# Fitting a minibinder to Neurotrophin-4

This site on Neurotrophin-4, from Clupeocephala, poses a mixed chemical problem. Its strands expose aromatic and other nonpolar side chains, with positively charged arginine and lysine among and around them. A binder must cover the oily surface without stripping water from charges and leaving them unpartnered.

Target sequence: RHTLSRHKRQLEHVGPERSVCESISRWVMDRRTAIDSHWHNVTVLNKFPTKKGMLAQYFYETKCRGPDHRGARVEHGVAGAGCLGVDKKHWVSECQTKQSFVRAFTSDNVRGTGWRWIRIDSSCVCVLYSRNHKRRGTR

The starting minibinder has 63 residues and meets the target with two helices and the loop between them.

Starting sequence: NKETLKMLKLALKGSIEDLKEAIENKKEGKPEPLPGYTWEEQIEQKIEDIEDLIETIKEYEKQ

In silico complex, binder last:
Amino acid sequence: RHTLSRHKRQLEHVGPERSVCESISRWVMDRRTAIDSHWHNVTVLNKFPTKKGMLAQYFYETKCRGPDHRGARVEHGVAGAGCLGVDKKHWVSECQTKQSFVRAFTSDNVRGTGWRWIRIDSSCVCVLYSRNHKRRGTR
Amino acid sequence: NKETLKMLKLALKGSIEDLKEAIENKKEGKPEPLPGYTWEEQIEQKIEDIEDLIETIKEYEKQ
């Protein structure tokens, strides 16, 4: 199959995979509060009910790595910074933490206890803004 | 398992309040807070949560 050989050669011409934005992920087991889908501040309970008893409640959260403010250099590919590997001639870029909603067992002083959608950090993505590029010969 | 039953009953009460809030938000035409998830779907989910809580409470009360 000559097509498979050509596809394999294309992959061999590329360098190793690299992220354009650095992320940090961790299991969050000590969350006490969160903002729900209605922008209410809710208490996050450490356990949730099932028919067989209460189970521990955990969240897997991912955000952009924060910049190292000890360094003298501007860091790229971290929270709020430009993305790695982006053509700056055509794009302004920024690494941004994005949130998603997950169901969580919560308590609210007004609404009581219950399942609510809360915001957690879920990814670090590169956001691109197009530049208005002008050729030098067209001034 | 009296502490679990107490928590389940609190969750039932809270879920009923959440359902009432969702219905009112829909009537008032408030924008959907969850992209891609309609008020109708959220209300249906909350009704299912309430039904599950009632069934779970009944299971614990048999013990």
């Amino acid at each position: 199959r000559h097509t498979l050989s050509r596809h394999k050669r294309q992959l061999e011409h590329v360098g190793p995979e690299r992220s354009v934005c650095e992320s940090i992920s961790r299991w969050v087991m000590d969350r006490r509060t969160a903002i729900d889908s209605h922008w209410h501040n809710v208490t996050v309970l450490n356990k949730f009910p099932t028919k067989k008893g209460m189970l521990a409640q955990y969240f897997y959260e991912t955000k952009c790595r924060g910049p190292d403010h000890r360094g003298a250099r501007v860091e790229h590919g971290v929270a709020g910074a430009g993305c790695l590997g982006v053509d700056k001639k055509h794009w302004v870029s920024e690494c941004q933490t994005k949130q998603s909603f997950v169901r969580a067992f919560t308590s609210d002083n007004v609404r009581g206890t219950g399942w609510r959608w809360i915001r957690i950090d879920s990814s670090c993505v590169c956001v691109l803004y197009s530049r208005n590029h002008k050729r030098r010969g067209t001034r | 398992n009296k502490e679990t039953l107490k928590m389940l009953k609190l969750a039932l009460k809270g879920s009923i309040e959440d359902l009432k809030e969702a219905i009112e938000n829909k009537k008032e035409g408030k924008p959907e807070p969850l992209p891609g998830y309609t008020w109708e779907e959220q209300i249906e989910q909350k009704i299912e949560d309430i039904e599950d809580l009632i069934e779970t409470i009944k299971e614990y009360e048999k013990q």

All structures and outcomes here come from a structural model, so they are plausible predictions that have not been checked by experiment. Each step applies one or more swaps to the best binder so far, called the parent.

## 1. p.Ser15Phe + p.Asp49Trp

Ser15, in the binder's first helix, grazes target Thr113 and Gly114, while Asp49, in the second, forms a salt bridge with target Arg103. The variant ranks worse and is dropped.

The model cannot place it reliably. Losing the charge pair or adding bulky rings could each be responsible.

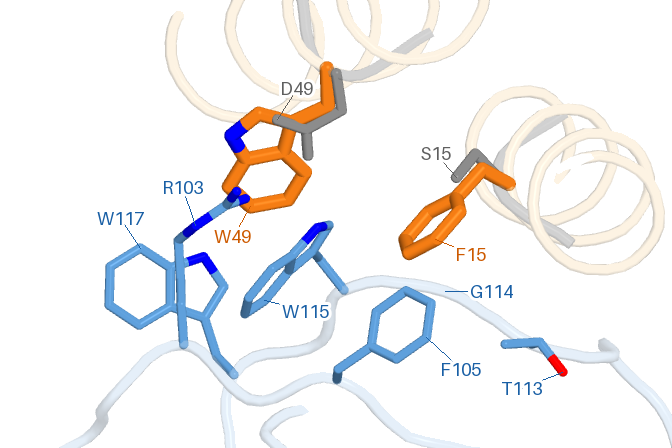
Swaps p.Ser15Phe + p.Asp49Trp are overlaid on the parent's pose, with old side chains gray, new ones orange, and target residues, including Arg103, Thr113 and Gly114, blue. Dashes in these pictures mark polar contacts in a single prediction; the discussion ignores those that don't recur across predictions.

## 2. p.Pro35Ser

Pro35 lies in the binder's loop, in faint contact with target Phe101. The swap is computed to be strongly unfavorable, so proline stays.

No dependable binding geometry emerges. Proline restricts the backbone, and its value may lie in shaping the loop more than in touching the target.

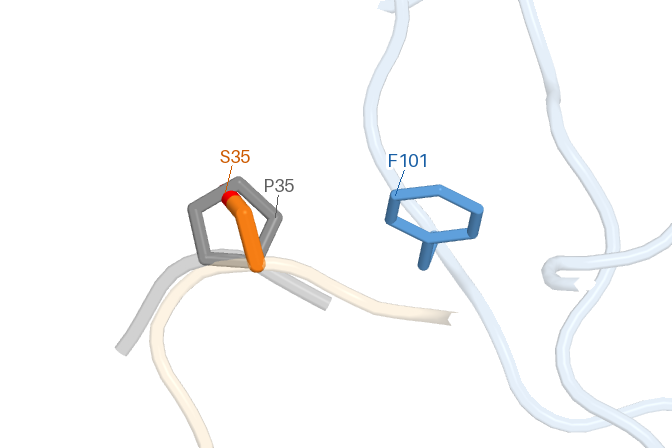
Swap p.Pro35Ser is overlaid on the parent's pose beside target Phe101.

## 3. p.Gln45Met

Gln45, in the binder's second helix, rests against target Arg103. The ranking hardly moves, and the parent is retained.

Methionine finds no lasting partner. Binder Thr4 gains contacts, while binder Lys46 loses its hydrogen bond to the target's Trp115 backbone. Glutamine's contact with the arginine appears dispensable.

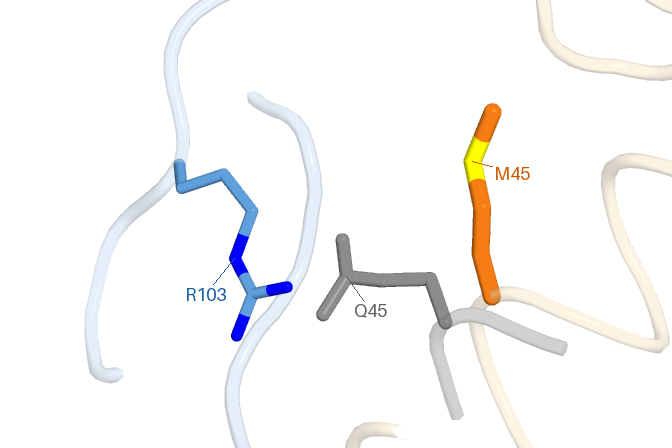
Swap p.Gln45Met is shown with target Arg103.

## 4. p.Leu8Trp

In the binder's first helix, Leu8 leans on target Pro49. Predicted affinity is essentially unchanged, and leucine remains.

Tryptophan reaches target Thr50 as well as Pro49, but the salt bridge from binder Glu55 to target Lys51 disappears. Extra packing may be offset by losses elsewhere.

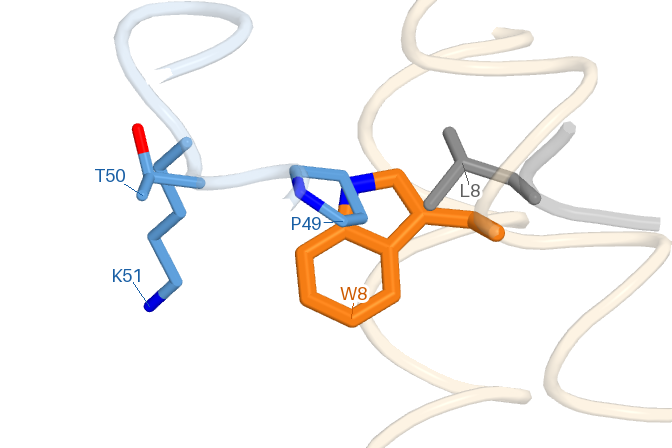
Swap p.Leu8Trp appears beside target Pro49, Thr50 and Lys51.

## 5. p.Asp49Glu + p.Tyr60Trp

Binder Asp49 pairs with target Arg103. Tyr60, near the end of the same helix, lies against target Lys51 and hydrogen-bonds to the backbone of Thr50 and Gly53. The modelled interface improves, and this variant becomes the parent.

Glu49 keeps the salt bridge. Trp60 spreads over target Lys51, Lys52 and Gly53 and hydrogen-bonds to the Lys51 backbone. A longer acid may reach the arginine more easily, and a broader ring may cover the target loop better, but their contributions cannot be separated.

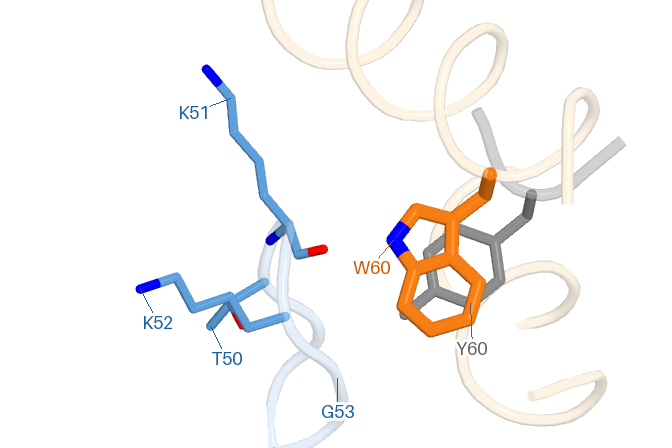
Swap p.Tyr60Trp is shown with target Thr50, Lys51, Lys52 and Gly53.

## 6. p.Glu49Ser

The binder's Glu49 now supplies the salt bridge to target Arg103. With serine there, predicted affinity decreases sharply, and the swap is discarded.

The variant has no trustworthy placement. Serine is short and neutral, so this lone swap suggests that an acid within reach of the arginine is important.

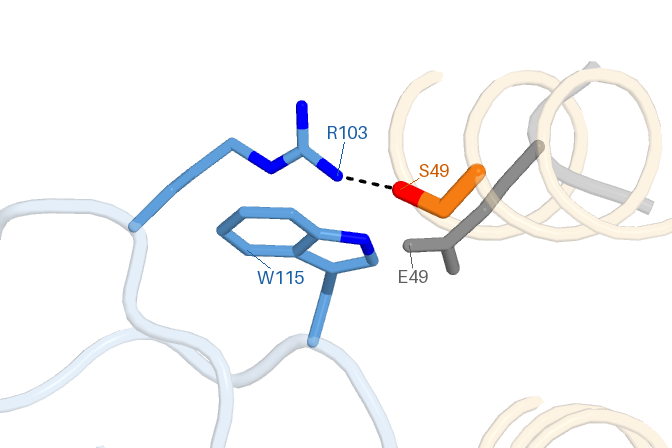
Swap p.Glu49Ser appears with target Arg103 and Trp115.

## 7. p.Leu34Ile

From the binder's loop, Leu34 touches target Ser37, Phe101 and Trp117. The variant is expected to be a stronger binder and takes over as parent.

Isoleucine has the same partners, so the contacts do not readily explain the gain. Branching nearer the backbone may steady the loop or fit the aromatic surface more closely. Elsewhere, binder Leu10 meets target Thr113, and binder Trp60 leaves target Lys52.

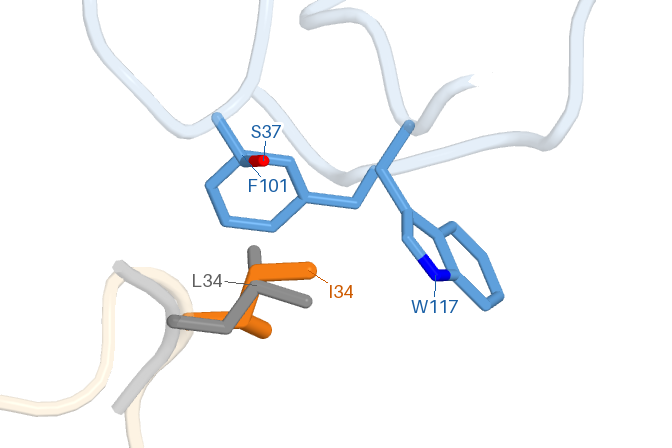
Swap p.Leu34Ile is shown among target Ser37, Phe101 and Trp117.

## 8. p.Leu8Met + p.Glu49Gly

Binder Leu8 contacts target Pro49, while binder Glu49 pairs with target Arg103 and lies against Trp115. The combination ranks far worse, leaving the parent in place.

Its position on the target is uncertain. Glycine removes the acid and tends to destabilize helices. Given step 6, it is the likelier cause, although methionine is not tested alone.

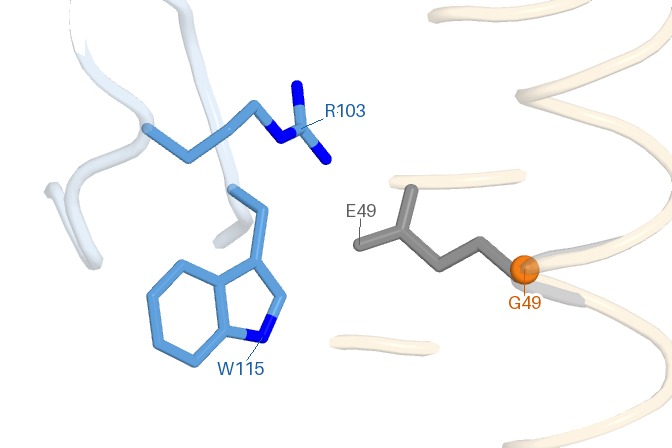
Swap p.Glu49Gly is overlaid on the parent's pose near target Arg103 and Trp115.

## 9. p.Lys46Glu

Lys46, in the binder's second helix, hydrogen-bonds to the target's Trp115 backbone but sits near the like charge of target Arg103. Reversing its charge is computed to be highly unfavorable, and lysine is kept.

Glutamate does form a salt bridge with Arg103. However, the backbone hydrogen bond goes, as do first-helix contacts with target Gly53, Met54 and Thr113. The new pair may come at the price of a poorer overall fit.

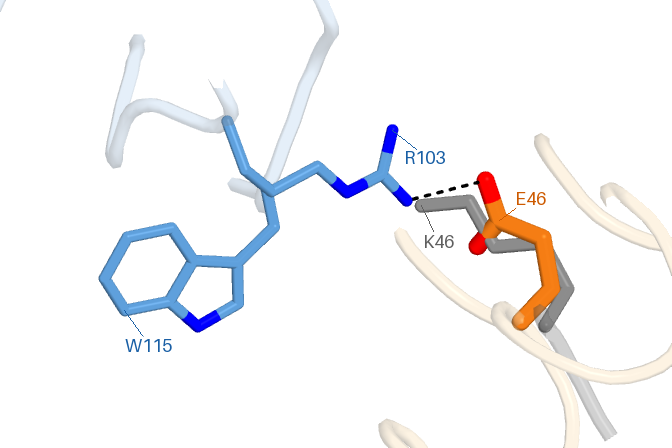
Swap p.Lys46Glu is shown with target Arg103 and Trp115.

## 10. p.Met7Leu

Met7, in the binder's first helix, nestles among target Pro49, Met54 and Phe105. The modelled interface deteriorates, so methionine stays.

Of those partners, leucine retains only Phe105. Methionine's longer, flexible chain probably spans this patch in a way that a branched chain cannot.

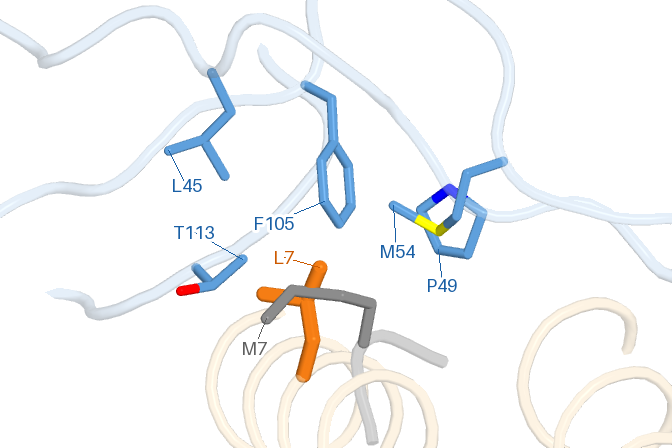
Swap p.Met7Leu appears with target residues including Pro49, Met54 and Phe105.

## 11. p.Leu10Lys + p.Asp18Tyr

On the binder's first helix, Leu10 touches target Thr113 and Asp18 forms a salt bridge with target Arg116. The variant is expected to be a much weaker binder and is set aside.

The model settles on no convincing arrangement. Adding a base while removing an acid plausibly disfavors this arginine-rich surface, though neither swap can be singled out.

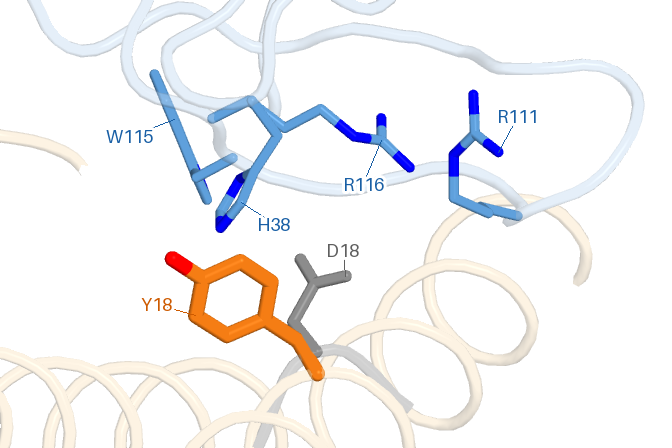
Swap p.Asp18Tyr is shown near target His38, Arg111, Trp115 and Arg116.

## 12. p.Tyr37Met + p.Gln45Ser

Tyr37, in the binder's loop, lies against target Trp117, and binder Gln45 brushes target Arg103 and Trp117. Predicted affinity decreases steeply, and neither swap is kept.

Met37 still meets Trp117 and Ser45 skims Arg103, while the first helix loses some packing. Since Gln45 was replaceable in step 3, the missing aromatic ring may matter more, but serine could also weaken the helix.

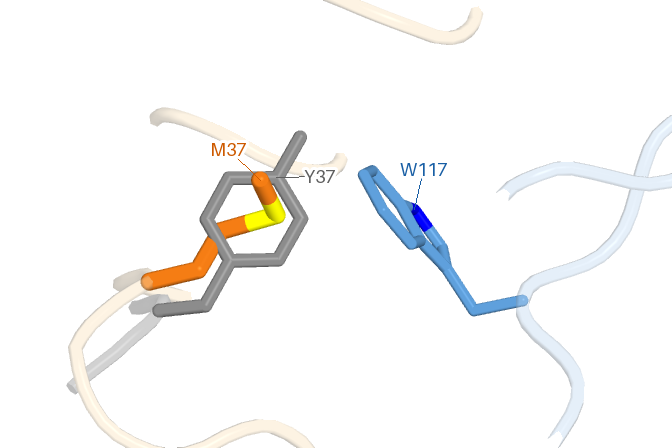
Swap p.Tyr37Met appears beside target Trp117.

## 13. p.Lys46Arg

Binder Lys46 still bonds to the target's Trp115 backbone, close to Arg103. Arginine ranks far worse here, and the parent stands.

No reliable complex is predicted. The bulkier cation may be harder to accommodate beside the target's arginine, so preserving charge need not preserve fit.

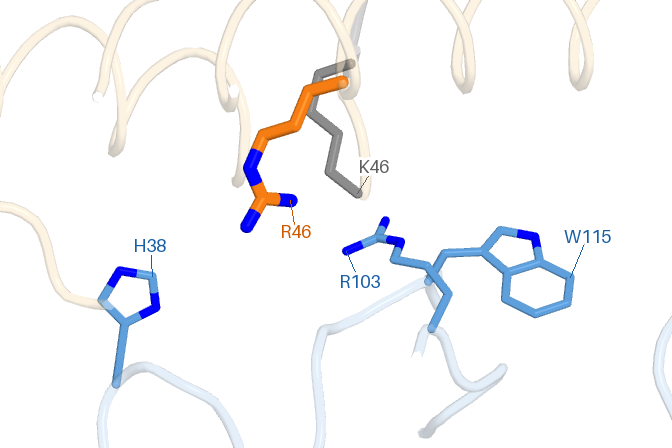
Swap p.Lys46Arg is shown with target His38, Arg103 and Trp115.

## 14. p.Lys46Asp + p.Leu53Phe

Binder Lys46 has the same backbone bond and positive neighbor, while Leu53, farther along the second helix, has no persistent target contact. Together the swaps are computed to be favorable, and both enter the parent.

Asp46 forms a salt bridge with target Arg103, and Phe53 settles against target Phe105 and Trp115. Binder Asp18 also pairs with target Arg111, though some contacts early in the first helix are lost. Glutamate bridged to Arg103 too in step 9, so charge alone is an unlikely explanation. The shorter acid, the new aromatic packing, or both may account for the gain.

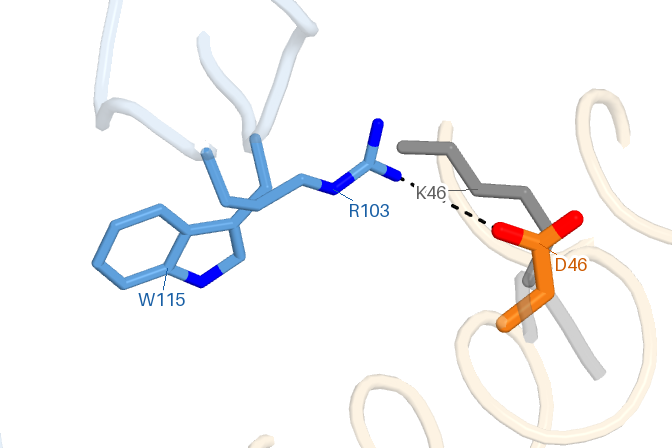
Swap p.Lys46Asp appears with target Arg103 and Trp115.

## 15. p.Ala11Ser

Ala11, in the binder's first helix, only just reaches target Thr113. The variant ranks about level with the parent, which keeps alanine.

Serine hydrogen-bonds to both the backbone and side chain of Thr113. These bonds may merely repay the cost of taking polar groups out of water.

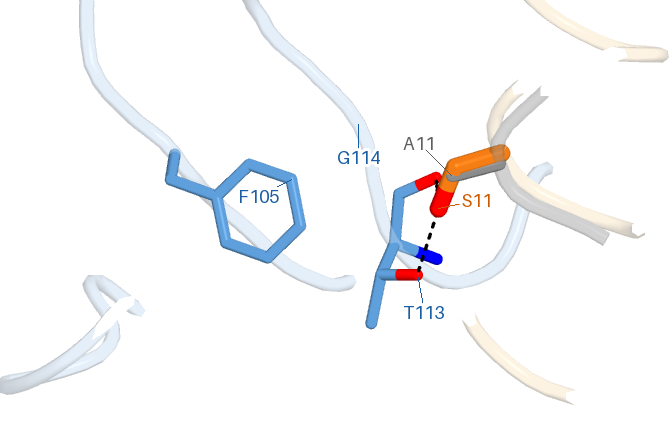
Swap p.Ala11Ser is shown near target Phe105, Thr113 and Gly114.

## 16. p.Asp18Phe + p.Glu55Arg

Binder Asp18 and Glu55 form salt bridges with target Arg111 and Lys51, respectively. The modelled interface deteriorates, and the swaps are rejected.

Phe18 lies against target Arg111, Gly114 and Arg116, but Arg55 finds no stable partner, and binder Phe53 loses touch with target Phe105. The added packing apparently fails to make up for these losses and the broken charge pairs.

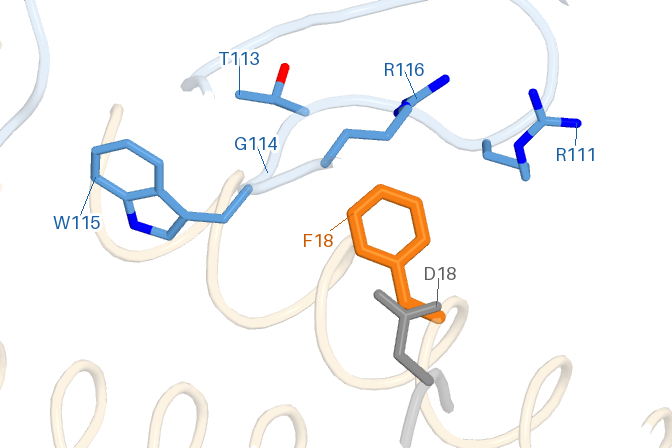
Swap p.Asp18Phe appears with target residues including Arg111, Gly114 and Arg116.

## The resulting design

The best design carries p.Leu34Ile + p.Lys46Asp + p.Asp49Glu + p.Leu53Phe + p.Tyr60Trp and ranks far better than the start.

Final sequence: NKETLKMLKLALKGSIEDLKEAIENKKEGKPEPIPGYTWEEQIEQDIEEIEDFIETIKEWEKQ

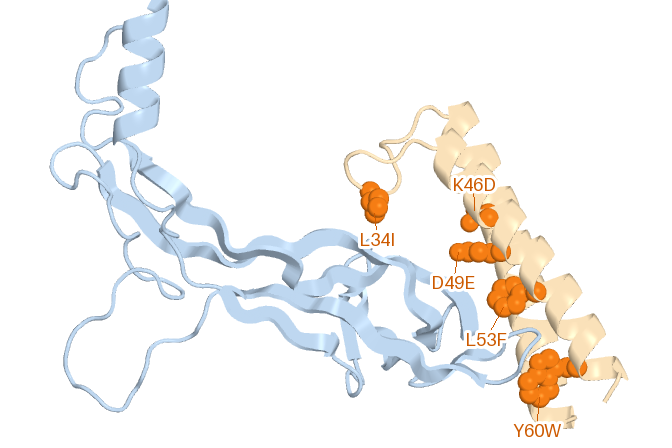
The final complex shows the target in pale blue and the binder in pale orange, with side chains that differ from the start as orange spheres.

## What this target wants

The predictions favor acids facing the target's positive charges. The clearest case is binder position 49, opposite target Arg103. Binder Asp46 joins that pairing, though it is supported only in combination with Phe53. Binder Asp18 and Glu21 meet target Arg111, and binder Glu55 meets target Lys51.

They also favor closely fitted nonpolar side chains. In the binder's loop, Ile34, Pro35 and Tyr37 cover target Phe101 and Trp117. On its helices, flexible Met7 reaches target Pro49 and Thr113, aromatic Phe53 covers target Phe105 and Trp115, and Trp60 lies on target Gly53 and Met54 while bonding to the Thr50 backbone.

The model argues against removing the acid at binder position 49, trading the loop proline for serine, shortening Met7 to leucine, or placing glutamate or arginine alone at position 46. Combinations that make the binder more positive also fare poorly. An added ring, hydrogen bond or salt bridge is not enough by itself, and is favored only when the interface as a whole accommodates it.